The target was a DUF1311 domain-containing protein from Ferrimonas aestuarii.

Target sequence: MATPSYDCSKAQGQVEERICEDTRLQELDNKLHYAYRSALAMTTAESRWYLRAYQRGWIKGRNACWKSSDLNQCIEANYRTRISELEVQGQLVKPDQEVRYLCGEQSLQVAFYNDTELSLAVIQGLSTSTEPVYAFIDPSASGAKYQGQNLVFWTKADEALLSQYGQQDQQCRVQSLE

Starting minibinder sequence: RSKIRLIFEGSPYYYIAKLLVELYREGKISRKDFEFFYNRFFFDDDTDYSEEEAEEVIEYLLKIRRRRR

Predicted structure:
Amino acid sequence: MATPSYDCSKAQGQVEERICEDTRLQELDNKLHYAYRSALAMTTAESRWYLRAYQRGWIKGRNACWKSSDLNQCIEANYRTRISELEVQGQLVKPDQEVRYLCGEQSLQVAFYNDTELSLAVIQGLSTSTEPVYAFIDPSASGAKYQGQNLVFWTKADEALLSQYGQQDQQCRVQSLE
Amino acid sequence: RSKIRLIFEGSPYYYIAKLLVELYREGKISRKDFEFFYNRFFFDDDTDYSEEEAEEVIEYLLKIRRRRR
Repeated sequence: MATPSYDCSKAQGQVEERICEDTRLQELDNKLHYAYRSALAMTTAESRWYLRAYQRGWIKGRNACWKSSDLNQCIEANYRTRISELEVQGQLVKPDQEVRYLCGEQSLQVAFYNDTELSLAVIQGLSTSTEPVYAFIDPSASGAKYQGQNLVFWTKADEALLSQYGQQDQQCRVQSLE
Repeated sequence: RSKIRLIFEGSPYYYIAKLLVELYREGKISRKDFEFFYNRFFFDDDTDYSEEEAEEVIEYLLKIRRRRR
């Protein structure tokens, strides 16, 4: 009885057809749909309009996976990153830790999540964006390296390296007694 | 200058949508410009940008974002 959130008899294109054929992808689609509705419920009327615009762009991006050499992996990765963002926005998970960093004179508030679909950091206070930035954990030799669109936030002990496209790297330190 | 980096395989369309909405919310582009780009990317049936075209749009939007002053 598992189906995605859309009518499979009307599926168009390789991506929508693949989701209709694959139980794992159907489970991810349903998890995303639930998180999306939770996020809509947790936002203002104006912000819901923006959330719908984000979602339409995400769907078009997911459907471009027909160009990928590994269709299932592409679709799955798109779902897992988006689910994680929506779980935060829908308040379906709580952050494990919230830490303030000082990067030069810039103060960042960073919330770390390990209970989302993918582990991530939500970064606020960047001079380059007034909107929160989502950065996902990636393996590293030491510390925790979070990667977002054109951004890396690499933590180690009470320090972090902030790298952004078009900006010089900044050294950051936990903003408190240490 | 480095190339546009995506976390996972996918298309730049989600990133463009994100940038457009965020720039509009930050007051860095007008409603008119937001509507022009958003409608062209997401409602026009015959628009399928090449990776080069999409990258050019992303670089333009990122330059606007960096001009916070």

All structures and outcomes described here came from computation, and none was measured in the laboratory.

The first step, F42D, was predicted to weaken binding. In the binder's second helix, Phe42 had rested against the target's Arg56, Gly57 and Lys60, whereas aspartate only grazed Lys60. An acid might seem a natural partner for these basic residues, but their side chains also contain long hydrocarbon stretches, which the ring probably covered better. The starting design was retained.

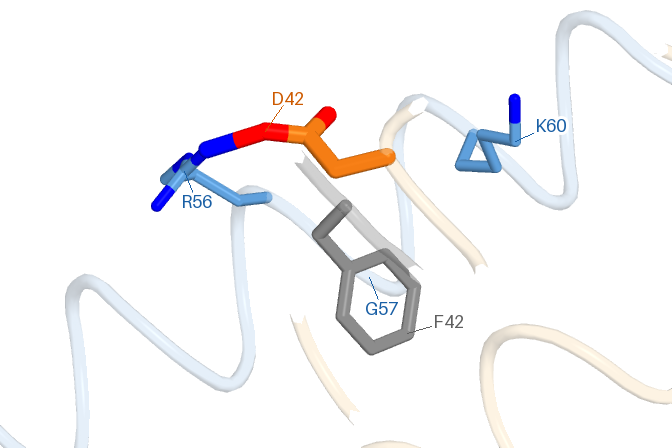
F42D, with the old binder side chain in gray, the new one in orange, and target residues Arg56, Gly57 and Lys60 in blue. Throughout, dashed lines are the polar contacts of just the one model drawn; the text follows the consensus of the predictions, so the two can differ.

With L6P+V21L+E22R, predicted affinity decreased sharply. Binder Leu6 had lain loosely by target Gln149, while in the first helix Val21 had met target Tyr50 and Tyr54, and Glu22 had met target Glu131. The variant could not be placed reliably on the target, so there were no new contacts to show which mutation was responsible.

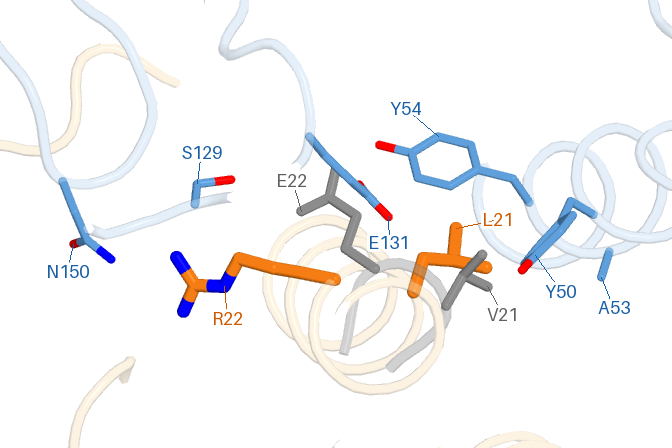
V21L and E22R, shown with target residues including Tyr50, Tyr54 and Glu131.

R25K left predicted affinity essentially unchanged and was not kept. Arg25, in the binder's first helix, had leaned on target Tyr50 and formed a salt bridge with target Glu131. Lysine preserved both interactions, suggesting that either long, positively charged side chain could serve here.

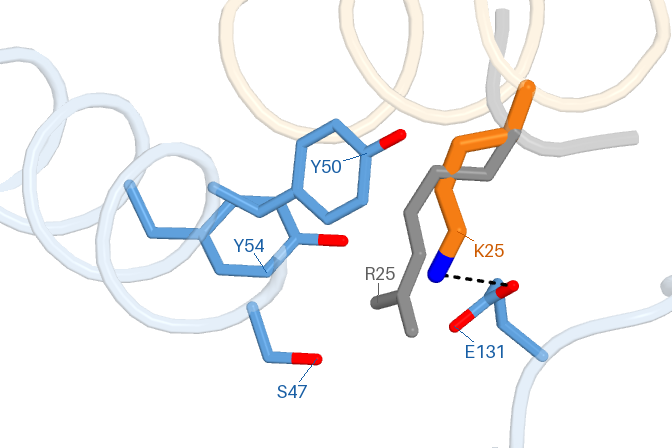
R25K beside target Ser47, Tyr50, Tyr54 and Glu131.

The next step, R31F+F41H+D48F, also made little difference to predicted binding. The binder's new Phe31 settled against target Trp49, which arginine had hardly reached. However, binder position 41 lost its backbone hydrogen bond to target Lys60, and replacing Asp48 removed a salt bridge with target Lys67. Gains and losses may have cancelled, and the mutations were dropped.

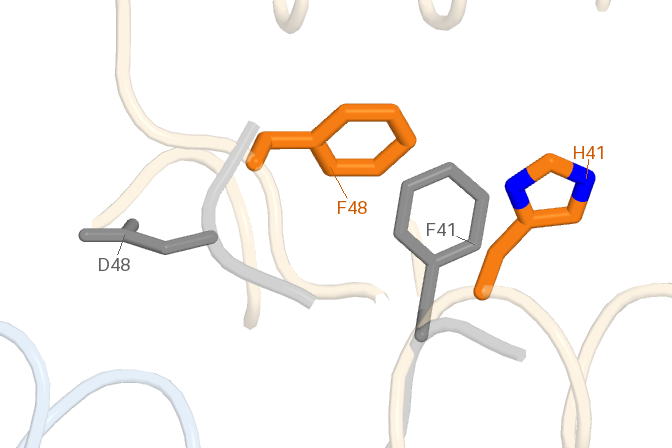
D48F and F41H, with the old binder laid onto the new pose.

A17K was predicted to weaken binding greatly. Ala17, in the binder's first helix, had sat in light contact with target Ala53, Tyr54 and Gly57. No dependable arrangement of the complex emerged with lysine. A plausible explanation was that the mutation pushed a charge into a largely nonpolar patch with no acidic partner.

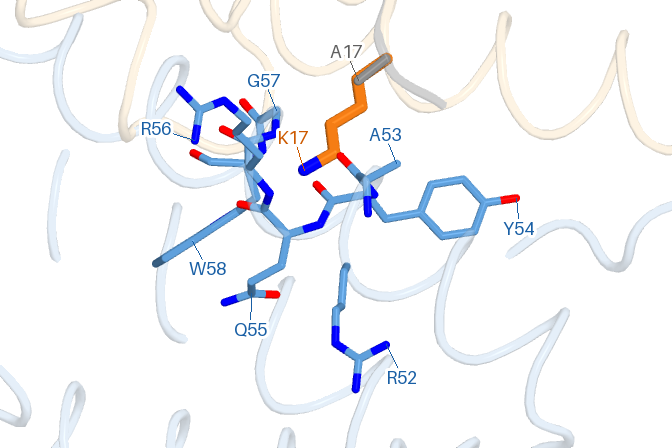
A17K laid onto the earlier design's pose, with target residues including Ala53, Tyr54 and Gly57.

A large decrease in predicted affinity also followed F34V. Phe34, in the binder's second helix, had lain against target Trp49, and the valine variant gave no trustworthy model of the complex. The short, branched side chain probably could not replace the broad contact between aromatic rings. The starting sequence remained the best design so far.

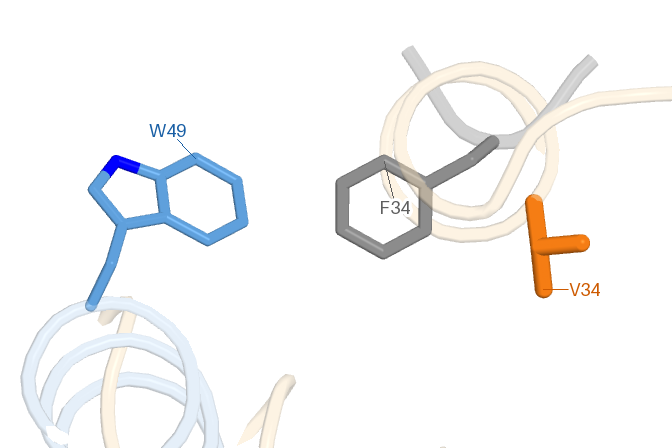
F34V laid onto the earlier design's pose, beside target Trp49.

E22D was predicted to strengthen binding. Binder Glu22 had rested against target Glu131; aspartate kept that contact and added a hydrogen bond to target Tyr54, as did the binder's nearby Arg25. Shortening the side chain by one carbon while keeping its charge apparently allowed a better polar network around the tyrosine hydroxyl. This variant became the best design so far.

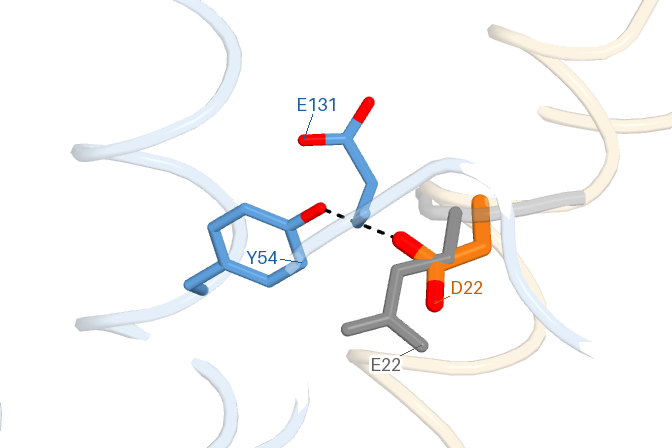
E22D with target Tyr54 and Glu131.

On that background, R5N+R25K+Y49F produced no clear change in predicted affinity. The binder's Asn5 made hydrogen bonds with target Gly148 and Asn150, where arginine had only brushed Asn150. Binder Lys25 kept the salt bridge to target Glu131 but lacked arginine's hydrogen bond to target Tyr54. Binder position 49 still bonded to target Lys67 through its backbone, which needed no hydroxyl. The changes may have offset one another, and the set was not adopted.

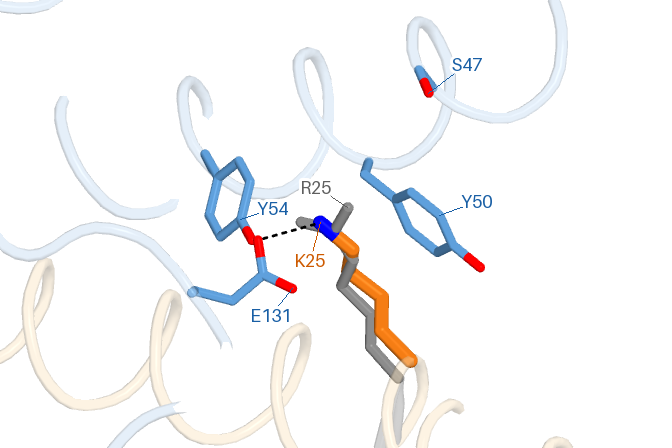
R25K among target Ser47, Tyr50, Tyr54 and Glu131.

Predicted affinity decreased with I7M+E26K+L62M, which was discarded. Locally, little seemed amiss: the binder's Met7 reached target Phe136, Lys26 lay against target Thr130, and Met62 preserved the contact with target Tyr165. Elsewhere, however, binder Asp22 and Arg25 lost their hydrogen bonds to target Tyr54, and binder Arg65 lost its bond to target Ser129. These indirect losses may have caused the decline, though no single mutation could be blamed.

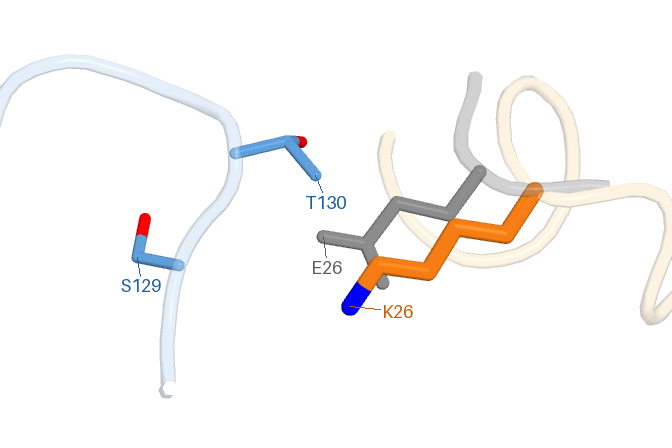
E26K next to target Ser129 and Thr130.

A17M increased predicted affinity and was carried forward with E22D. Binder Ala17 had contacted target Gly57, and methionine extended the contact to target Ala53. Nearby, binder Tyr38 exchanged its contacts with Ala53 for a hydrogen bond to target Arg56, which also gained a bond to the backbone of binder Phe42. Small target residues can leave room for a flexible, nonpolar side chain. Since methionine was accommodated, the earlier difficulty with lysine probably came more from charge than from length.

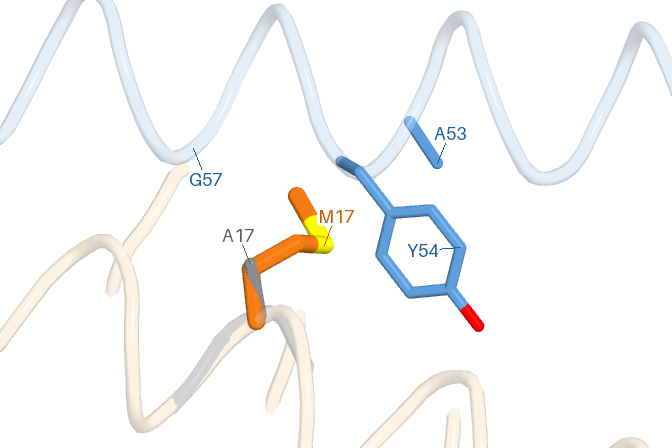
A17M facing target Ala53, Tyr54 and Gly57.

The step R5N+K18V+R65Q was predicted to strengthen binding further, giving a new best design so far. Binder Asn5 formed a backbone-to-backbone hydrogen bond with target Asn150, and Ile7 in the same loop gained contacts with target Phe136 and Gln149. Binder Val18 lay against target Tyr54 as lysine had, but without a charge. In the binder's third helix, Gln65 still touched target Thr128 but gave up arginine's hydrogen bonds to Thr128 and Ser129. A better seated loop or a more nonpolar partner for Tyr54 could explain the gain, but none of these mutations was tested alone.

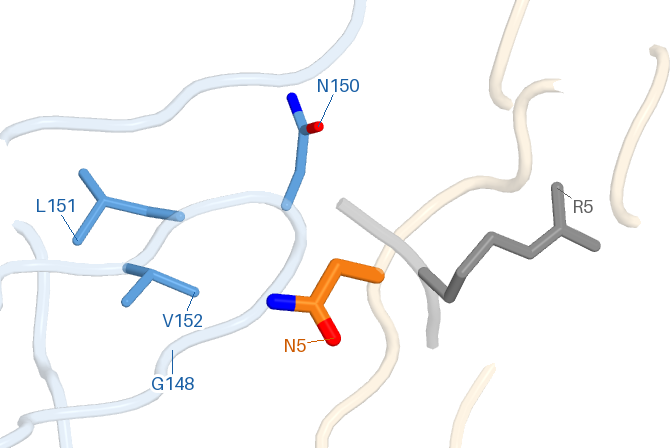
R5N with target Gly148, Asn150, Leu151 and Val152.

S2K+V21I+R31L lowered predicted affinity and was set aside. Neither Lys2 nor Leu31 of the binder held a stable contact with the target. Binder Ile21 kept valine's contacts with target Tyr50 and Tyr54 and added Ala53, while binder Arg25 fitted less closely against target Glu131. The contacts did not clearly explain the decrease.

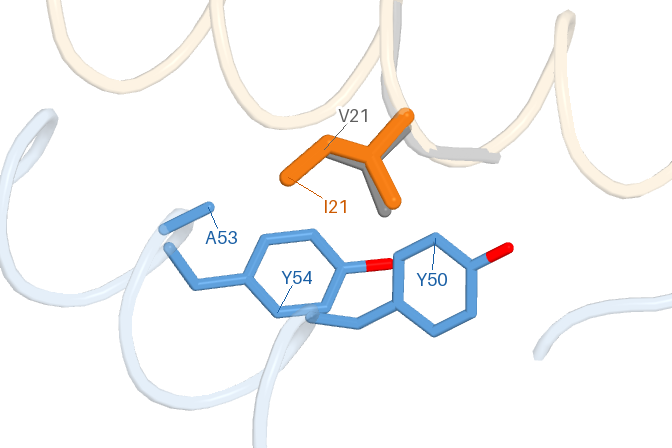
V21I against target Tyr50, Ala53 and Tyr54.

Tried alone, E26K was predicted to weaken binding. Glu26, near the end of the binder's first helix, had formed hydrogen bonds with Ser129 and Thr130 in a target loop. Lysine still touched Thr130 but bonded to the backbone of target Thr128 instead, and binder Asp22 lost its contacts with target Tyr54 and Glu131. A carboxylate accepts hydrogen bonds from hydroxyls and backbone amides, a role that lysine's amino group could not be expected to fill. Glutamate stayed.

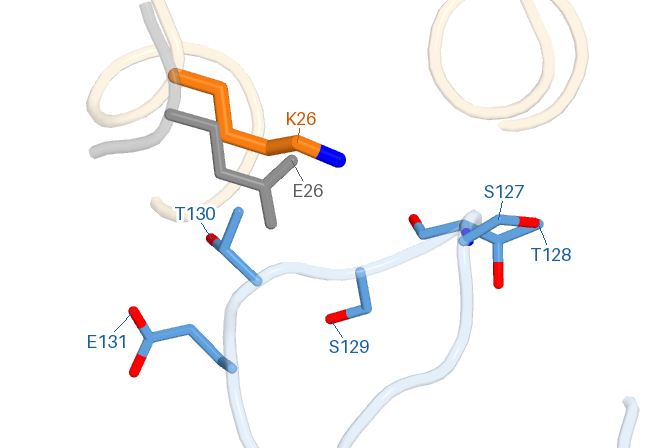
E26K alongside the target residues from Ser127 to Glu131.

Predicted affinity held steady with F43D, which was not kept. Binder Phe43 had bonded to target Arg56 through its backbone, and aspartate remained only in marginal contact with that residue. Unlike the ring of its neighbor Phe42, this ring seemed to contribute little, so the same substitution had different consequences at adjacent positions.

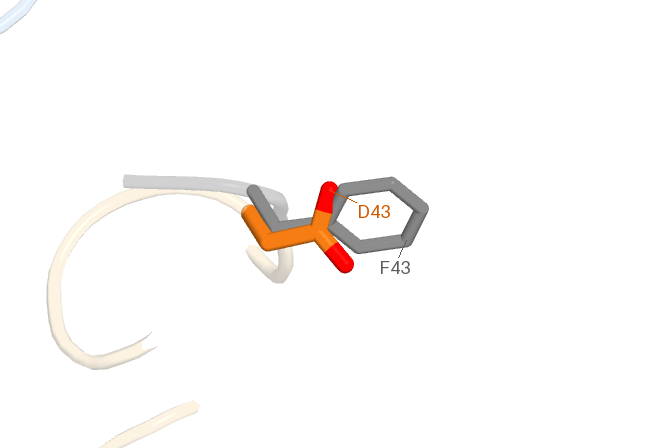
The binder's F43D mutation in close-up.

I7L was likewise neutral for predicted binding. Leucine preserved the binder loop's contacts with target Phe136, Gly148 and Gln149, including the backbone hydrogen bond to Gln149, and also reached target Gln147. The site appeared to accept either branching pattern, and isoleucine was retained.

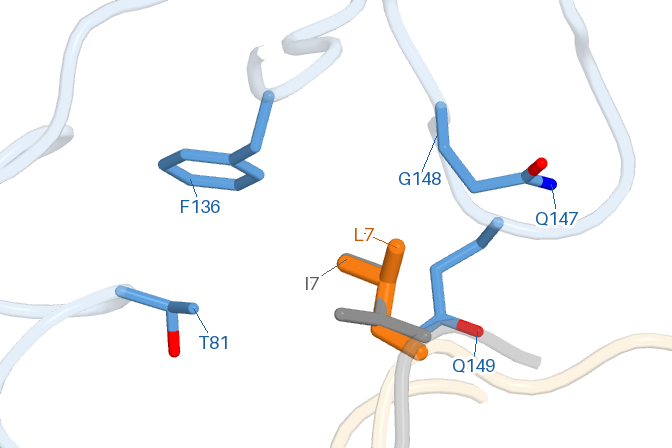
I7L with target Thr81, Phe136, Gln147, Gly148 and Gln149.

For S2K+K32E+F42I, predicted affinity decreased, and the best design so far stood. The binder's Lys2 and Glu32 had no lasting contact with the target. Binder Ile42 only skimmed target Arg56, Gly57 and Lys60, which phenylalanine had engaged closely, and binder Phe41 lost its backbone hydrogen bond to Lys60. Together with F42D, this suggested a need for the ring's shape beyond simple hydrophobicity, although the accompanying mutations may have contributed.

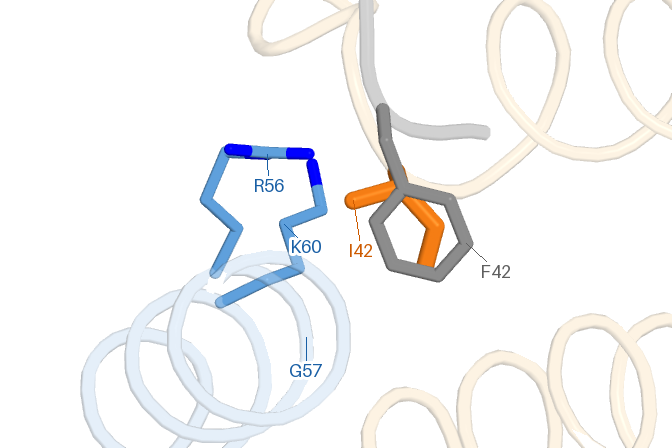
F42I near target Arg56, Gly57 and Lys60.

E26Q was predicted to weaken binding and was not carried forward. Glutamine stayed against target Thr130 but lost the hydrogen bonds that binder Glu26 had made to Ser129 and Thr130. The bond from binder Asp22 to target Tyr54 disappeared too, as it had with E26K. Because glutamine is close to glutamate in size, the result pointed to the carboxylate itself as the useful feature.

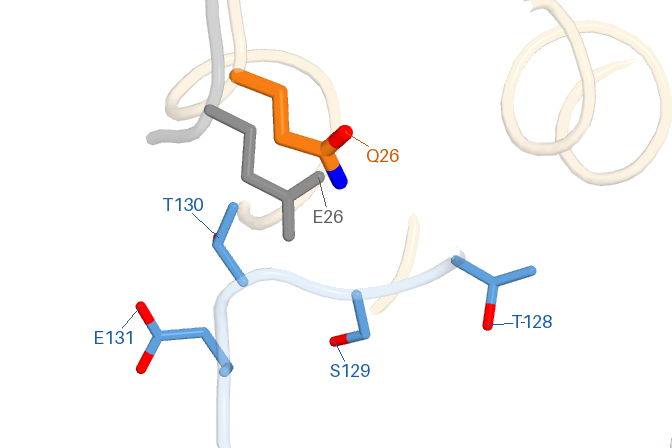
E26Q with target Thr128, Ser129, Thr130 and Glu131.

Y49R left predicted affinity about where it was and was not adopted. At this binder loop position, tyrosine and arginine each made only glancing contact with target Lys67. Some contacts were lost elsewhere, including the hydrogen bond from binder Glu9 to target Ser68, without an evident overall cost.

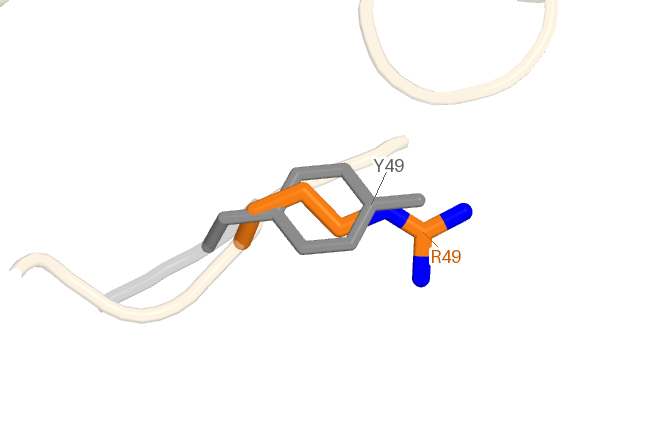
The binder's Y49R mutation in close-up.

The best design overall carried R5N+A17M+K18V+E22D+R65Q. It was predicted to bind far better than the starting design, and its interface was modelled with confidence.

Final sequence: RSKINLIFEGSPYYYIMVLLVDLYREGKISRKDFEFFYNRFFFDDDTDYSEEEAEEVIEYLLKIQRRRR

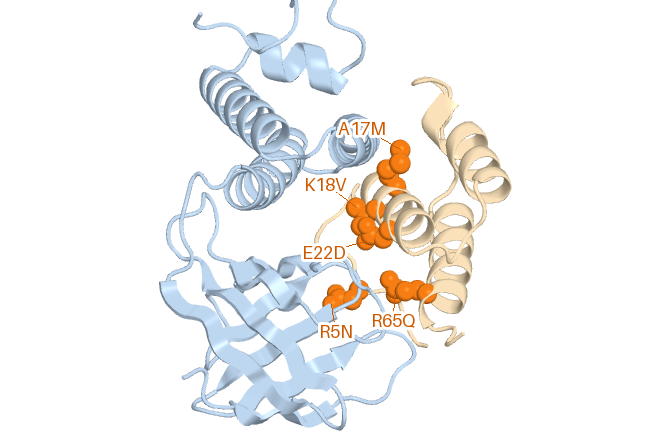
The whole final complex, with the target in pale blue, the binder in pale orange, and the side chains that differ from the start as orange spheres.

Taken together, the predictions favored a binder whose first helix presented nonpolar side chains to the target's Tyr50, Ala53, Tyr54 and Gly57. Methionine at binder position 17 had direct support, and valines at 18 and 21 completed that surface. Beside them, the favored polar residues were a short acid at 22 to bond with target Tyr54, a long basic residue at 25 to pair with target Glu131, and glutamate at 26 for target Ser129 and Thr130. In the second helix, the predictions favored aromatic rings at 34, against target Trp49, and at 42, over target Gly57 and Lys60.

The binder's N-terminal loop added backbone hydrogen bonds to target Gln149 and Asn150, with asparagine at 5 and either isoleucine or leucine at 7. Binder tyrosines 13, 14, 15, 24 and 38 also lined the modelled interface, but they were never varied, so their importance remained untested. Binder positions 43 and 49 tolerated the substitutions tried. The predictions argued against lysine at 17, losing the carboxylate at 26, and trading the rings at 34 or 42 for smaller side chains. Enlarging Val21 also looked risky, although it was only tried together with other mutations.